The surface that this antibody Fv covered on its target, a chromosomal replication initiator DnaA C-terminal domain-containing protein, was a patchwork of helices and loops. It took in a polar loop near the N terminus, the following helix with its exposed tyrosines, a short loop leading into an acidic stretch, and a basic helix near the C terminus.

The target sequence was: MTPLIYAGLDRPFRMAFTNRYQDPIVYTVYELMNVTQEEIASKSRLRKLSVARCLISYFLRRDTSMSLLEIGEVFGGRDHSTVIYQINQYKDLYTTDKHFRSLADKIQSRLANYDQKRSKSRI

The starting Fv was: VH: QVELVQSGAEVKKPGESLKISCKGSGYTFTKYIIGWVRQAPGKGLEWMGEINPANSRTEYSPSFQGQVTISADKSISTAYLQWSSLKASDTAMYYCARNKGLVPAFAYWGQGTLVTVSS VL: DIALTQPASVSGSPGQSITISCTGTSSDIGIRYAFSWYQQHPGKAPKLMIYEGRMRPSGVSNRFSGSKSGNTASLTISGLQAEDEADYYCSSLDLFERILVFGGGTKLTVL

The two are predicted to dock like this:
């Protein structure tokens, strides 16, 4: 793994939920973008799905203990290099595409709110 | 063909232990979640909990937490639902079910195990 | 704790369309996703009819369709047939509580 993957390790880091298809990151993207698991796992190169895959890959790698292999299973068994590419695409798009940045920021806000509520309810 | 085959019907007395089984075939057992669903006579479906056989992690409905144990033996592709002390209110049909890939929808169901606990 | 409310029964005549509703009682609908619908004939295991709100598994007739508006999911059965007479259950995932919930069920009667 490259140092760039670990650049976000100062951020809050959590264990993945028990069953990865129940992870709030994945379902937040599904609902916000109106996409399905089958579409995300398909070979379709529609822009909407490419954006969704970038978002999912980045947030899962940043915020959870999922390995690159485990993240690839969300996408129908994509390999490590595809997941790394998607993470790098997120970083590039976040700095260069204001529509992508707005969407990513909305996802992050929803995830931060979920983590807050979950932390309170677990106590 | 994906198939879930459950152990046979049980007739038990209150206080007895019980372990029922669900054997999966026709797919890679460790790639999918097995859930357990209760249906009391004449009543609706109740999600009891689930297991990820790859790592043995479980989630339980609050209504069943501490009441049952869900486990799996991946070497024989089998999930289990277990009671240490049955109650008459445990009389129900129990289904195991496998999810449809990465979503929590149950696409494949076992035939059910009827558990009768005499009161 | 989330509850999904369904009507106890609905009925229709062969050839008609009917809709079964499923309403969540929690206002925090944005965390909930993956509404599903199951058909259960007497003495049989449930069968998945709709998943992810609107998707049909392979082998499920296109007479069955699913939709969602706010915290209410709907199952619509068009061209009603005698074999559609069954119990129908909705389900939803509550990501906050990390639980899956079934509705109380709806008995569909075909004349």
């Amino acid at each position: 793994m490259t140092p760039l993957i670990y650049a976000g390790l100062d951020r809050p880091f959590r264990m993945a939920f028990t069953n990865r298809y129940q992870d709030p990151i994945v379902y937040t993207v599904y609902e916000l973008m109106n996409v399905t698991q089958e579409e995300i796992a398909s070979k379709s190169r529609l822009r909407k799905l490419s954006v969704a895959r970038c978002l999912i890959s980045y947030f899962l790698r940043r915020d959870t203990s999922m390995s690159l292999l485990e993240i690839g299973e969300v996408f129908g068994g994509r390999d490590h290099s595809t997941v790394i590419y998607q993470i790098n695409q997120y970083k590039d798009l976040y700095t260069t595409d204001k529509h992508f940045r707005s969407l990513a920021d909305k996802i992050q806000s929803r995830l931060a709110n979920y983590d807050q509520k979950r932390s309170k309810s677990r106590i | 063909q994906v198939e879930l085959v459950q152990s046979g019907a049980e007739v038990k007395k209150p206080g007895e232990s019980l372990k029922i089984s669900c054997k999966g075939s026709g797919y890679t057992f460790t790639k999918y979640i097995i859930g357990w669903v209760r249906q009391a006579p004449g009543k609706g479906l109740e999600w009891m909990g689930e297991i990820n056989p790859a790592n043995s992690r479980t989630e339980y409905s609050p209504s069943f937490q501490g009441q049952v144990t869900i486990s799996a033996d991946k070497s024989i592709s089998t999930a289990y639902l277990q009671w240490s002390s049955l109650k008459a209110s445990d009389t129900a049909m129990y289904y195991c079910a496998r999810n449809k890939g990465l979503v929590p929808a149950f696409a494949y169901w076992g035939q059910g195990t009827l558990v009768t606990v005499s009161s | 704790d989330i509850a999904l409310t369904q009507p106890a029964s609905v009925s229709g005549s062969p050839g008609q369309s009917i809709t079964i509703s499923c309403t969540g009682t929690s206002s925090d609908i944005g965390i909930r996703y993956a509404f599903s619908w199951y058909q259960q004939h007497p003495g049989k295991a449930p069968k998945l009819m709709i998943y992810e709100g609107r998707m049909r598994p392979s082998g499920v007739s296109n007479r069955f369709s699913g939709s969602k508006s706010g915290n209410t999911a709907s199952l619509t059965i068009s061209g009603l047939q005698a074999e559609d007479e069954a119990d129908y259950y909705c389900s939803s995932l509550d990501l906050f509580e990390r639980i899956l919930v079934f509705g109380g069920g709806t008995k569909l009667t075909v004349l």

Both the structures and the effects on binding were computed, not measured. Numbering runs sequentially along each chain rather than by an antibody scheme. Binder residues carry the prefix VH or VL, and all others belong to the target. Each design was made from, and compared with, the best one so far, called the parent.

Design 1 changed VH Arg57 to Asn in CDR-H2 and VH Asn99 to Val in CDR-H3, which increased the predicted affinity for the target. The smaller, neutral asparagine rested against Thr18 as the arginine had, and neither residue at VH 99 held a steady target contact. Elsewhere, VH Pro104 left Tyr27, and VL Tyr33 lost a hydrogen bond to the Val35 backbone. These contacts did not explain the gain, and neither mutation could be credited alone. Both were carried forward in the new parent.

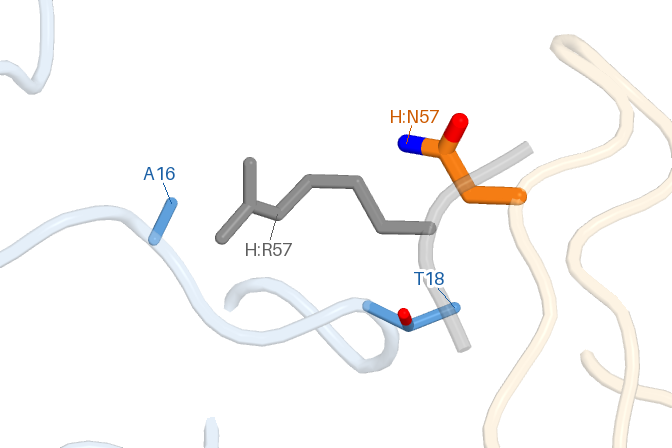
VH Arg57 to Asn is shown near Ala16 and Thr18, with the old side chain in gray, the new one in orange and target residues in blue. Throughout, dashed lines are the polar contacts of just the one model drawn; the description keeps to bonds found in a majority of the models.

Design 2, with VH Leu102 to Glu in CDR-H3 and VL Ala34 to Ile in CDR-L1, was expected to bind less avidly than the parent. The leucine had lain against Tyr21 and Gln37, whereas the glutamate met Gln22. VL Ile34 kept the alanine's contact with Tyr27. The Fv shifted, so that CDR-H2 lost its hold on Thr18 while VH Glu50 paired with Arg20. A carboxylate may have been a poor substitute for nonpolar packing, although the added bulk at VL 34 could also have contributed. Neither mutation was kept.

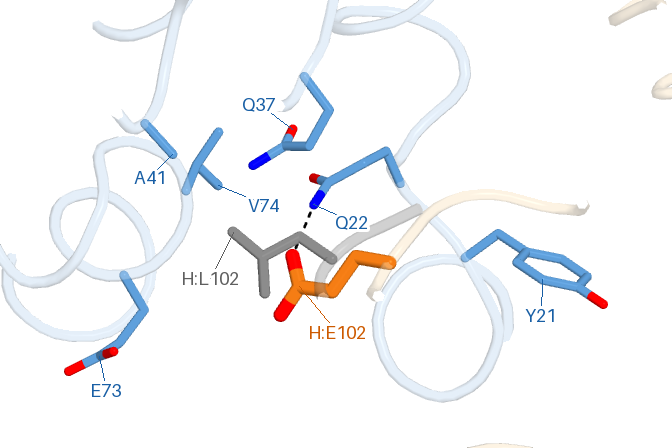
VH Leu102 to Glu is shown among target residues including Tyr21, Gln22 and Gln37.

With VL Arg54 to Thr in CDR-L2, the modelled complex of design 3 seemed more loosely bound. The arginine had hydrogen-bonded to Asn34, but the threonine found no lasting partner. The pose moved, and although VH Pro104 regained Tyr27, VH Leu102 left Tyr21 and VL Leu95 lost its backbone hydrogen bond to Tyr114. Threonine was probably too short to reach the Asn34 loop, and the arginine stayed.

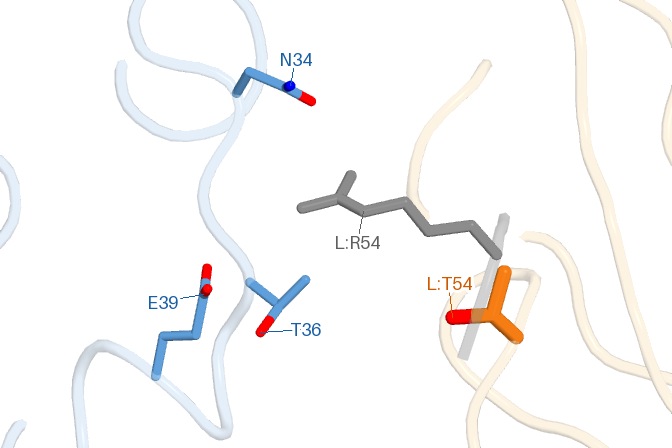
VL Arg54 to Thr is shown beside target Asn34, Thr36 and Glu39.

Design 4 combined VH Leu102 to Trp with VL Tyr33 to Ala in CDR-L1, and when it was set against the parent, its computed binding was inferior. The tryptophan kept Gln37 but traded Tyr21 for Asn19, Arg20 and Glu73. The alanine still touched Tyr27 but lacked the tyrosine's contact with Glu31. VH Lys100 also lost its salt bridge to Glu38. The large indole may have disturbed the fit of CDR-H3, though this pair alone could not separate the two effects. The parent was retained.

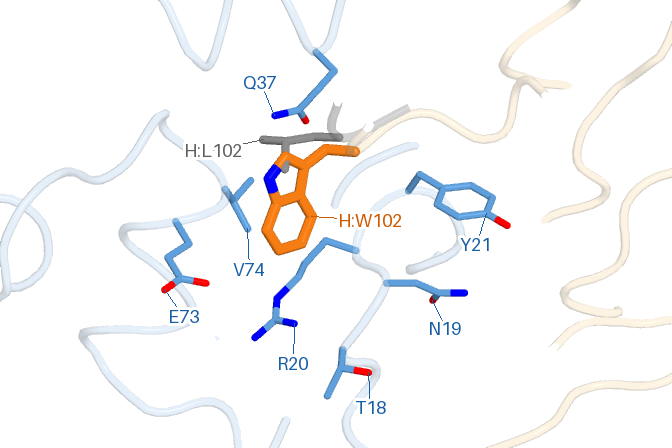
VH Leu102 to Trp is shown with target Asn19, Arg20, Tyr21, Gln37 and Glu73.

Design 5 carried VH Glu50 to Asn in CDR-H2 and VL Met55 to Gln in CDR-L2, and in the prediction it frankly looked like a long step backward. In the parent, the glutamate hydrogen-bonded to Asn19 and the methionine lay against Thr36. The mutant could not be placed reliably on the target, so its contacts were unknown. Shortening the first side chain or making the second more polar could each have been costly, and both were dropped.

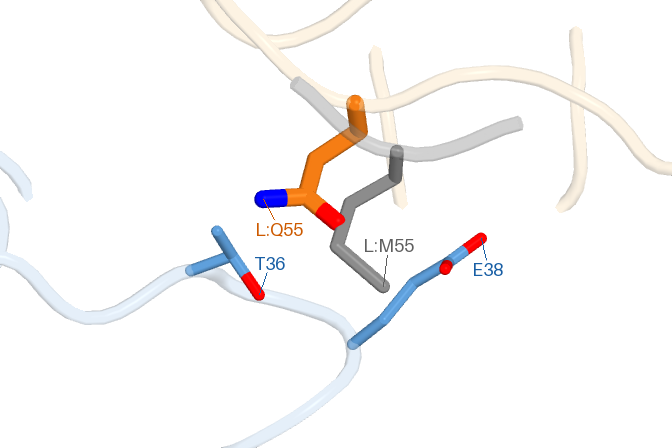
VL Met55 to Gln is shown next to target Thr36 and Glu38.

In design 6, changing VL Arg98 to Ile in CDR-L3 did not appreciably alter the predicted affinity. The isoleucine preserved packing against Phe17 and removed a positive charge that had sat close to Arg118. However, the Fv shifted, breaking the hydrogen bond from VH Glu59 to Thr18 and the salt bridge from VH Lys100 to Glu38. Any relief from repulsion may have been offset by these losses. The parent stayed as it was.

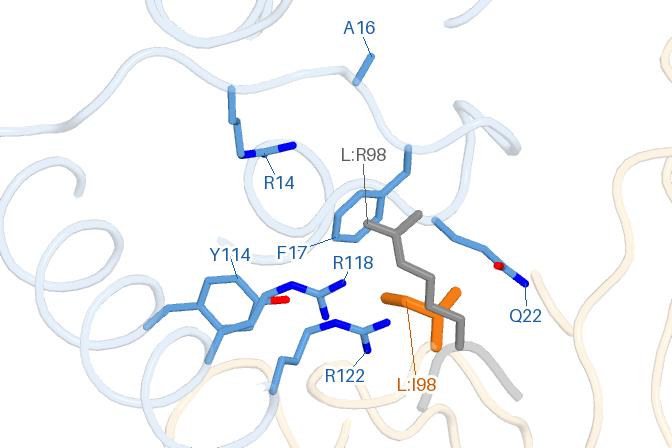
VL Arg98 to Ile is shown with target residues including Phe17, Arg118 and Arg122.

Design 7, bearing VL Glu52 to His in CDR-L2 and VL Leu95 to Met in CDR-L3, was predicted to bind less avidly than the parent. The glutamate had fitted against Thr36 and Gln37 and hydrogen-bonded to the Gln37 backbone. Histidine touched Tyr30 and Thr36 but gave up Gln37. Methionine kept the leucine's contacts with Pro24, Tyr27 and Tyr114 and added packing against the last. Because a carboxylate is a good partner for a backbone amide, the loss at VL 52 was the likelier cause. The pair was set aside.

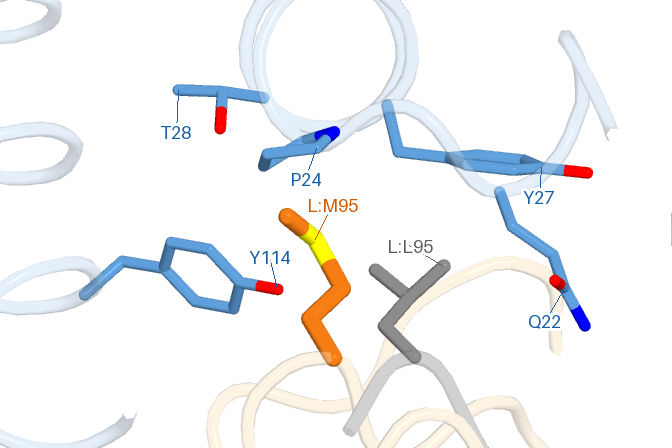
VL Leu95 to Met is shown near target Pro24, Tyr27 and Tyr114.

With VH Asn57 to Thr and VL Glu52 to Thr, the predicted complex of design 8 seemed more loosely bound. VH Thr57 lost steady contact with Thr18, while VL Thr52 only grazed Thr36 and made no bond to Gln37. The Fv moved, gaining contact with Arg20 as VH Glu59 released Thr18. Loss of the Gln37 backbone bond again accompanied a poorer result, although either threonine could have been responsible. Neither was adopted.

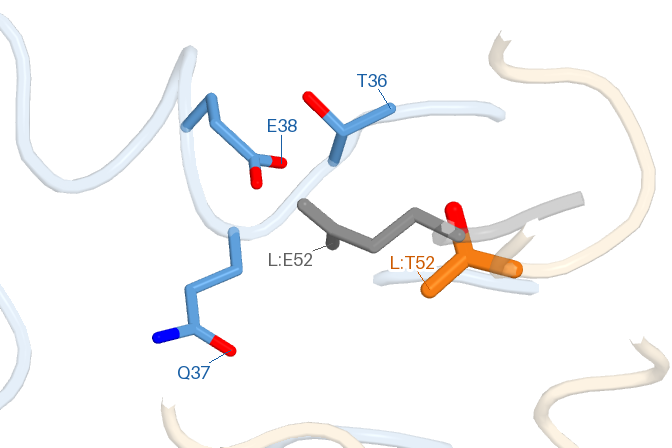
VL Glu52 to Thr is shown beside target Thr36, Gln37 and Glu38.

Design 9 paired VH Glu59 to Gln in CDR-H2 with VL Glu52 to Asn, and against the parent its predicted binding was far inferior. The glutamates had hydrogen-bonded to Thr18 and the Gln37 backbone, respectively. No dependable structure emerged for the mutant complex. Neutral amides generally accept hydrogen bonds more weakly than carboxylates, so the pair may have loosened the grip of both chains at once. Both glutamates were retained.

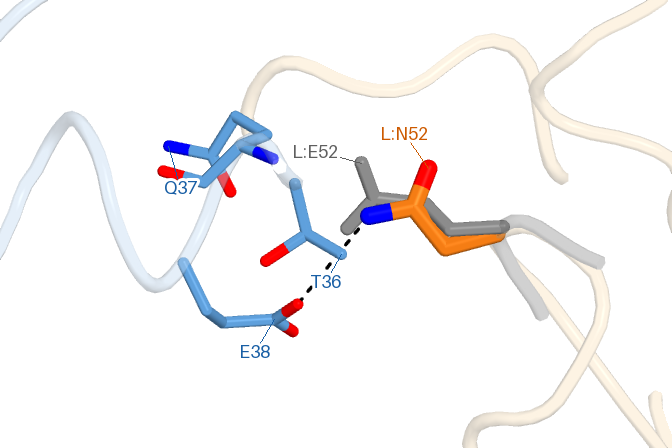
VL Glu52 to Asn is shown with target Thr36, Gln37 and Glu38.

Design 10 introduced VH Asn57 to Gly along with VL Leu93 to Phe in CDR-L3, and as modelled it looked like a wash. Glycine only brushed Thr18, and phenylalanine kept the leucine's contact with Gln22 but not Tyr27. VH Glu59 also parted from Thr18, and VH Lys100 from Glu38. The contacts did not reveal why these losses cost so little. The parent was not replaced.

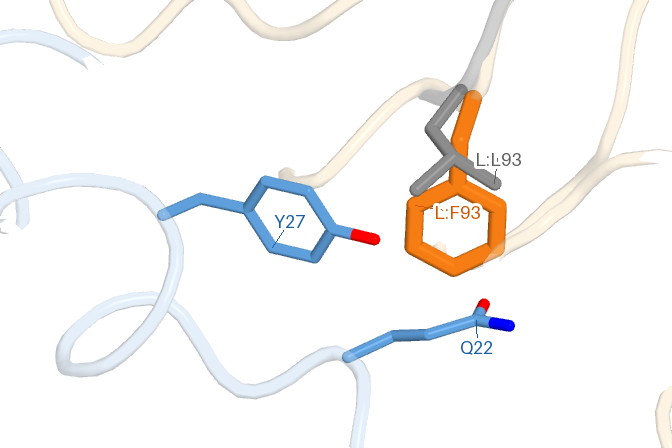
VL Leu93 to Phe is shown near target Gln22 and Tyr27.

In design 11, changing VL Tyr33 to Ala in CDR-L1 and VL Phe96 to Ile in CDR-L3 increased the predicted affinity. The alanine again kept Tyr27 and lost Glu31. Isoleucine lay against Tyr114, Lys117 and Arg118 as phenylalanine had, but its backbone now hydrogen-bonded to Arg118, and neighbouring VL Glu97 gained a hydrogen bond to Ser121. A smaller hydrophobic side chain may have let CDR-L3 settle against the C-terminal helix. The alanine had also appeared in the poorer design 4, but neither mutation was tested alone, so the credit belonged to the pair. This design became the parent.

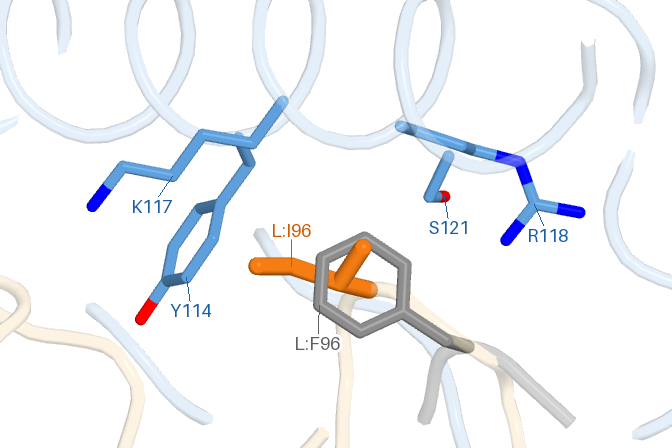
VL Phe96 to Ile is shown against target Tyr114, Lys117, Arg118 and Ser121.

Design 12, with VL Gly30 to Glu in CDR-L1 and VL Leu93 to Asp, was expected to bind far less avidly than the parent. The glycine backbone had hydrogen-bonded to Tyr114, and the leucine had rested on Gln22 and Tyr27. The mutant's placement was too uncertain to assign contacts. Burying a carboxylate against an aromatic ring is costly, which would fit the earlier tolerance of nonpolar phenylalanine at VL 93, but losing the flexible glycine may also have mattered. Both mutations were discarded.

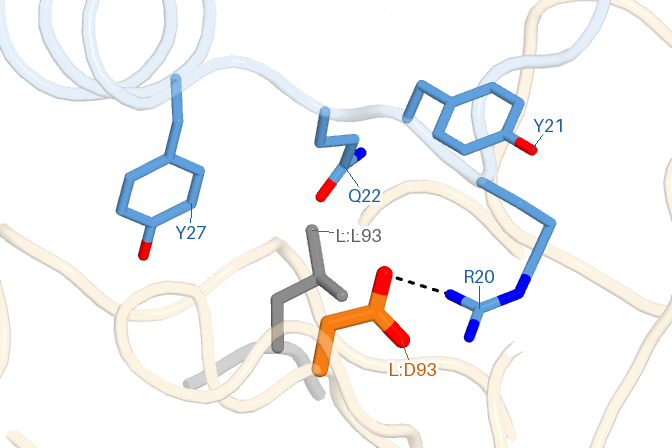
VL Leu93 to Asp is shown with target Arg20, Tyr21, Gln22 and Tyr27.

With VL Ile31 to Arg in CDR-L1, the modelled complex of design 13 seemed far more tightly bound. Both side chains merely skimmed Tyr114, so direct contact did not explain the gain. Elsewhere, VL Glu52 gained packing and a hydrogen bond with Tyr27, and the VH Asn57 backbone bonded to Asn19, while VL Leu93 left Gln22. Arginine may have suited a partly exposed position better than isoleucine and indirectly altered how the Fv was seated. The mutation was carried into the new parent.

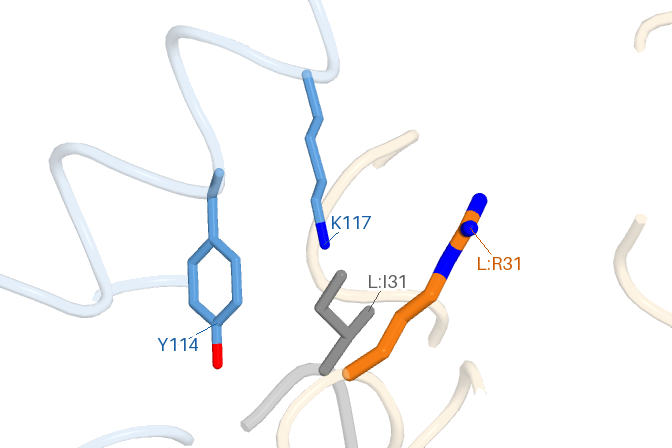
VL Ile31 to Arg is shown near target Tyr114 and Lys117.

Design 14 joined VH Glu50 to Lys with the framework mutation VL Tyr51 to Gly, and beside the parent its computed binding was far inferior. In this parent VH Glu50 formed a salt bridge with Arg20, and VL Tyr51 hydrogen-bonded to Glu38. The mutant gave no trustworthy pose. Lysine would presumably have faced a like charge, and glycine had no side chain to reach Glu38. The parent was kept.

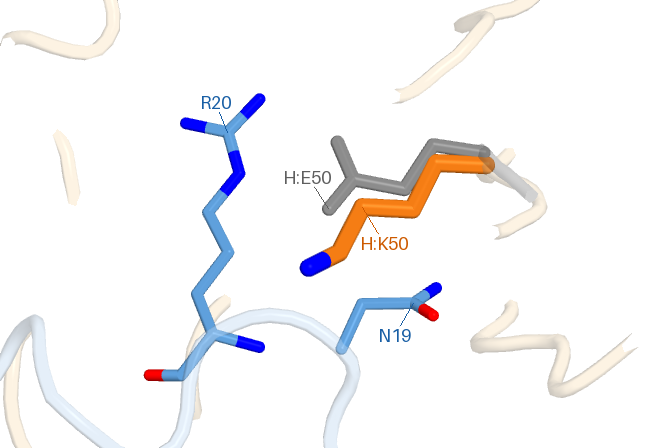
VH Glu50 to Lys is shown laid onto the parent's pose, beside target Asn19 and Arg20.

Design 15 carried VH Val99 to Glu and VL Gly30 to Arg, and in the prediction it looked like a step backward. The valine had scarcely reached Arg20, whereas the glutamate formed a salt bridge with it. VL Arg30 kept the backbone hydrogen bond to Tyr114 but pressed against the like-charged Arg110. That repulsion, or the cost of stripping water from the new carboxylate, may have outweighed the salt bridge. Neither mutation was carried forward.

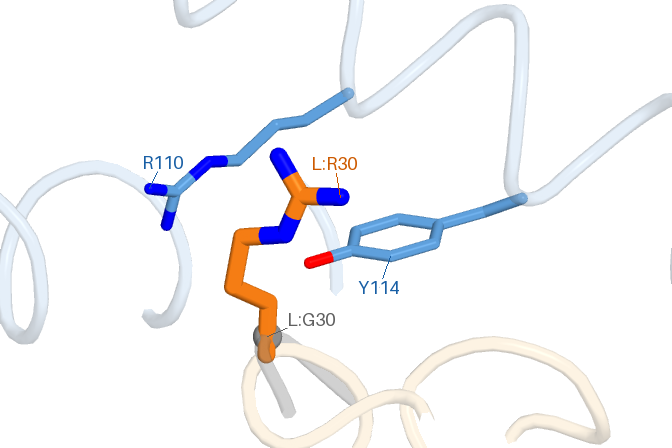
VL Gly30 to Arg is shown with target Arg110 and Tyr114.

Design 16, the VH Leu102 to Arg mutant, was predicted to bind less avidly than the parent. Leucine's packing against Gln37 and Val74 gave way to hydrogen bonds with the backbone of Thr18 and Tyr21. CDR-H2 rearranged its bonds around Asn19 and Tyr21, and VL Glu52 lost Tyr27. Together with the glutamate and tryptophan designs, this single mutation suggested that the site preferred a medium-sized nonpolar side chain. The leucine remained.

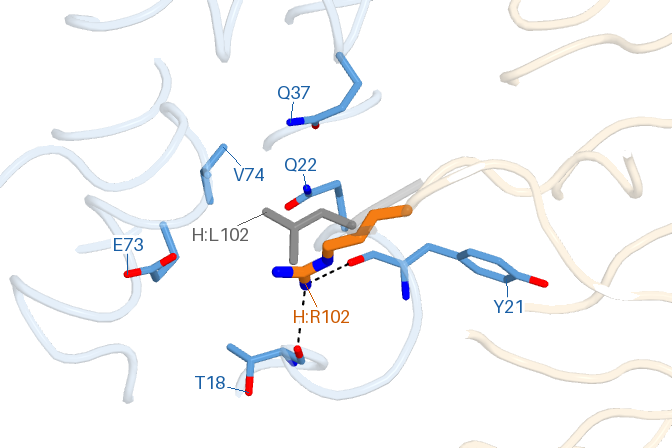
VH Leu102 to Arg is shown among target residues including Thr18, Tyr21, Gln37 and Val74.

The best design overall was design 13, whose predicted binding was far better than that of the starting Fv and whose interface was modelled with confidence. It carried VH Arg57 to Asn, VH Asn99 to Val, VL Ile31 to Arg, VL Tyr33 to Ala and VL Phe96 to Ile.

Its sequence was: VH: QVELVQSGAEVKKPGESLKISCKGSGYTFTKYIIGWVRQAPGKGLEWMGEINPANSNTEYSPSFQGQVTISADKSISTAYLQWSSLKASDTAMYYCARVKGLVPAFAYWGQGTLVTVSS VL: DIALTQPASVSGSPGQSITISCTGTSSDIGRRAAFSWYQQHPGKAPKLMIYEGRMRPSGVSNRFSGSKSGNTASLTISGLQAEDEADYYCSSLDLIERILVFGGGTKLTVL

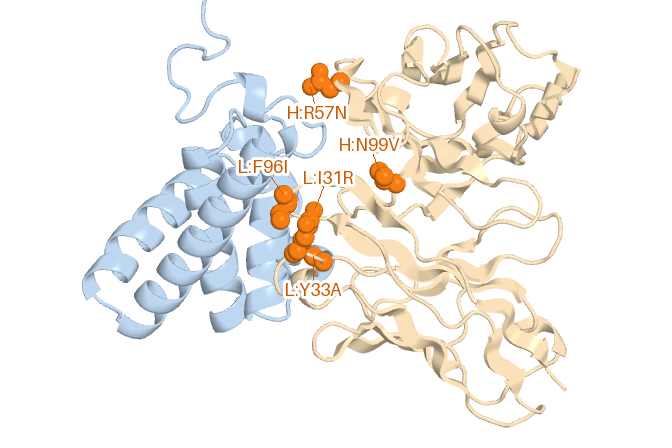
The whole final complex is shown with the target in pale blue, the Fv in pale orange and the side chains that differ from the start as orange spheres.

Against this target, the predictions favored polar partners for the loops and modest nonpolar side chains along the helices. VH Glu50 paired with Arg20, while VH Glu59 reached Thr18 or, in the best design, Arg122. VL Tyr51, VL Glu52 and the long, basic VL Arg54 held the stretch from Asn34 to Glu39. Packing came from VH Leu102 at Gln37 and Val74, from VL Ala33, VL Ala34 and VL Leu93 around Tyr27, and from VL Leu95 and VL Ile96 at Tyr114. Arginine was strongly favored at VL 31, and VH Asn57 and VH Val99 were favored as a pair, for reasons the contacts left unclear.

The predictions most directly disfavored a short side chain at VL 54 and arginine at VH 102. With less certainty, because the mutations came in pairs, they also argued against replacing the glutamates at VH 50, VH 59 and VL 52, putting an acid or a bulky ring at VH 102, burying a charge at VL 93, and placing a positive side chain at VL 30 next to Arg110.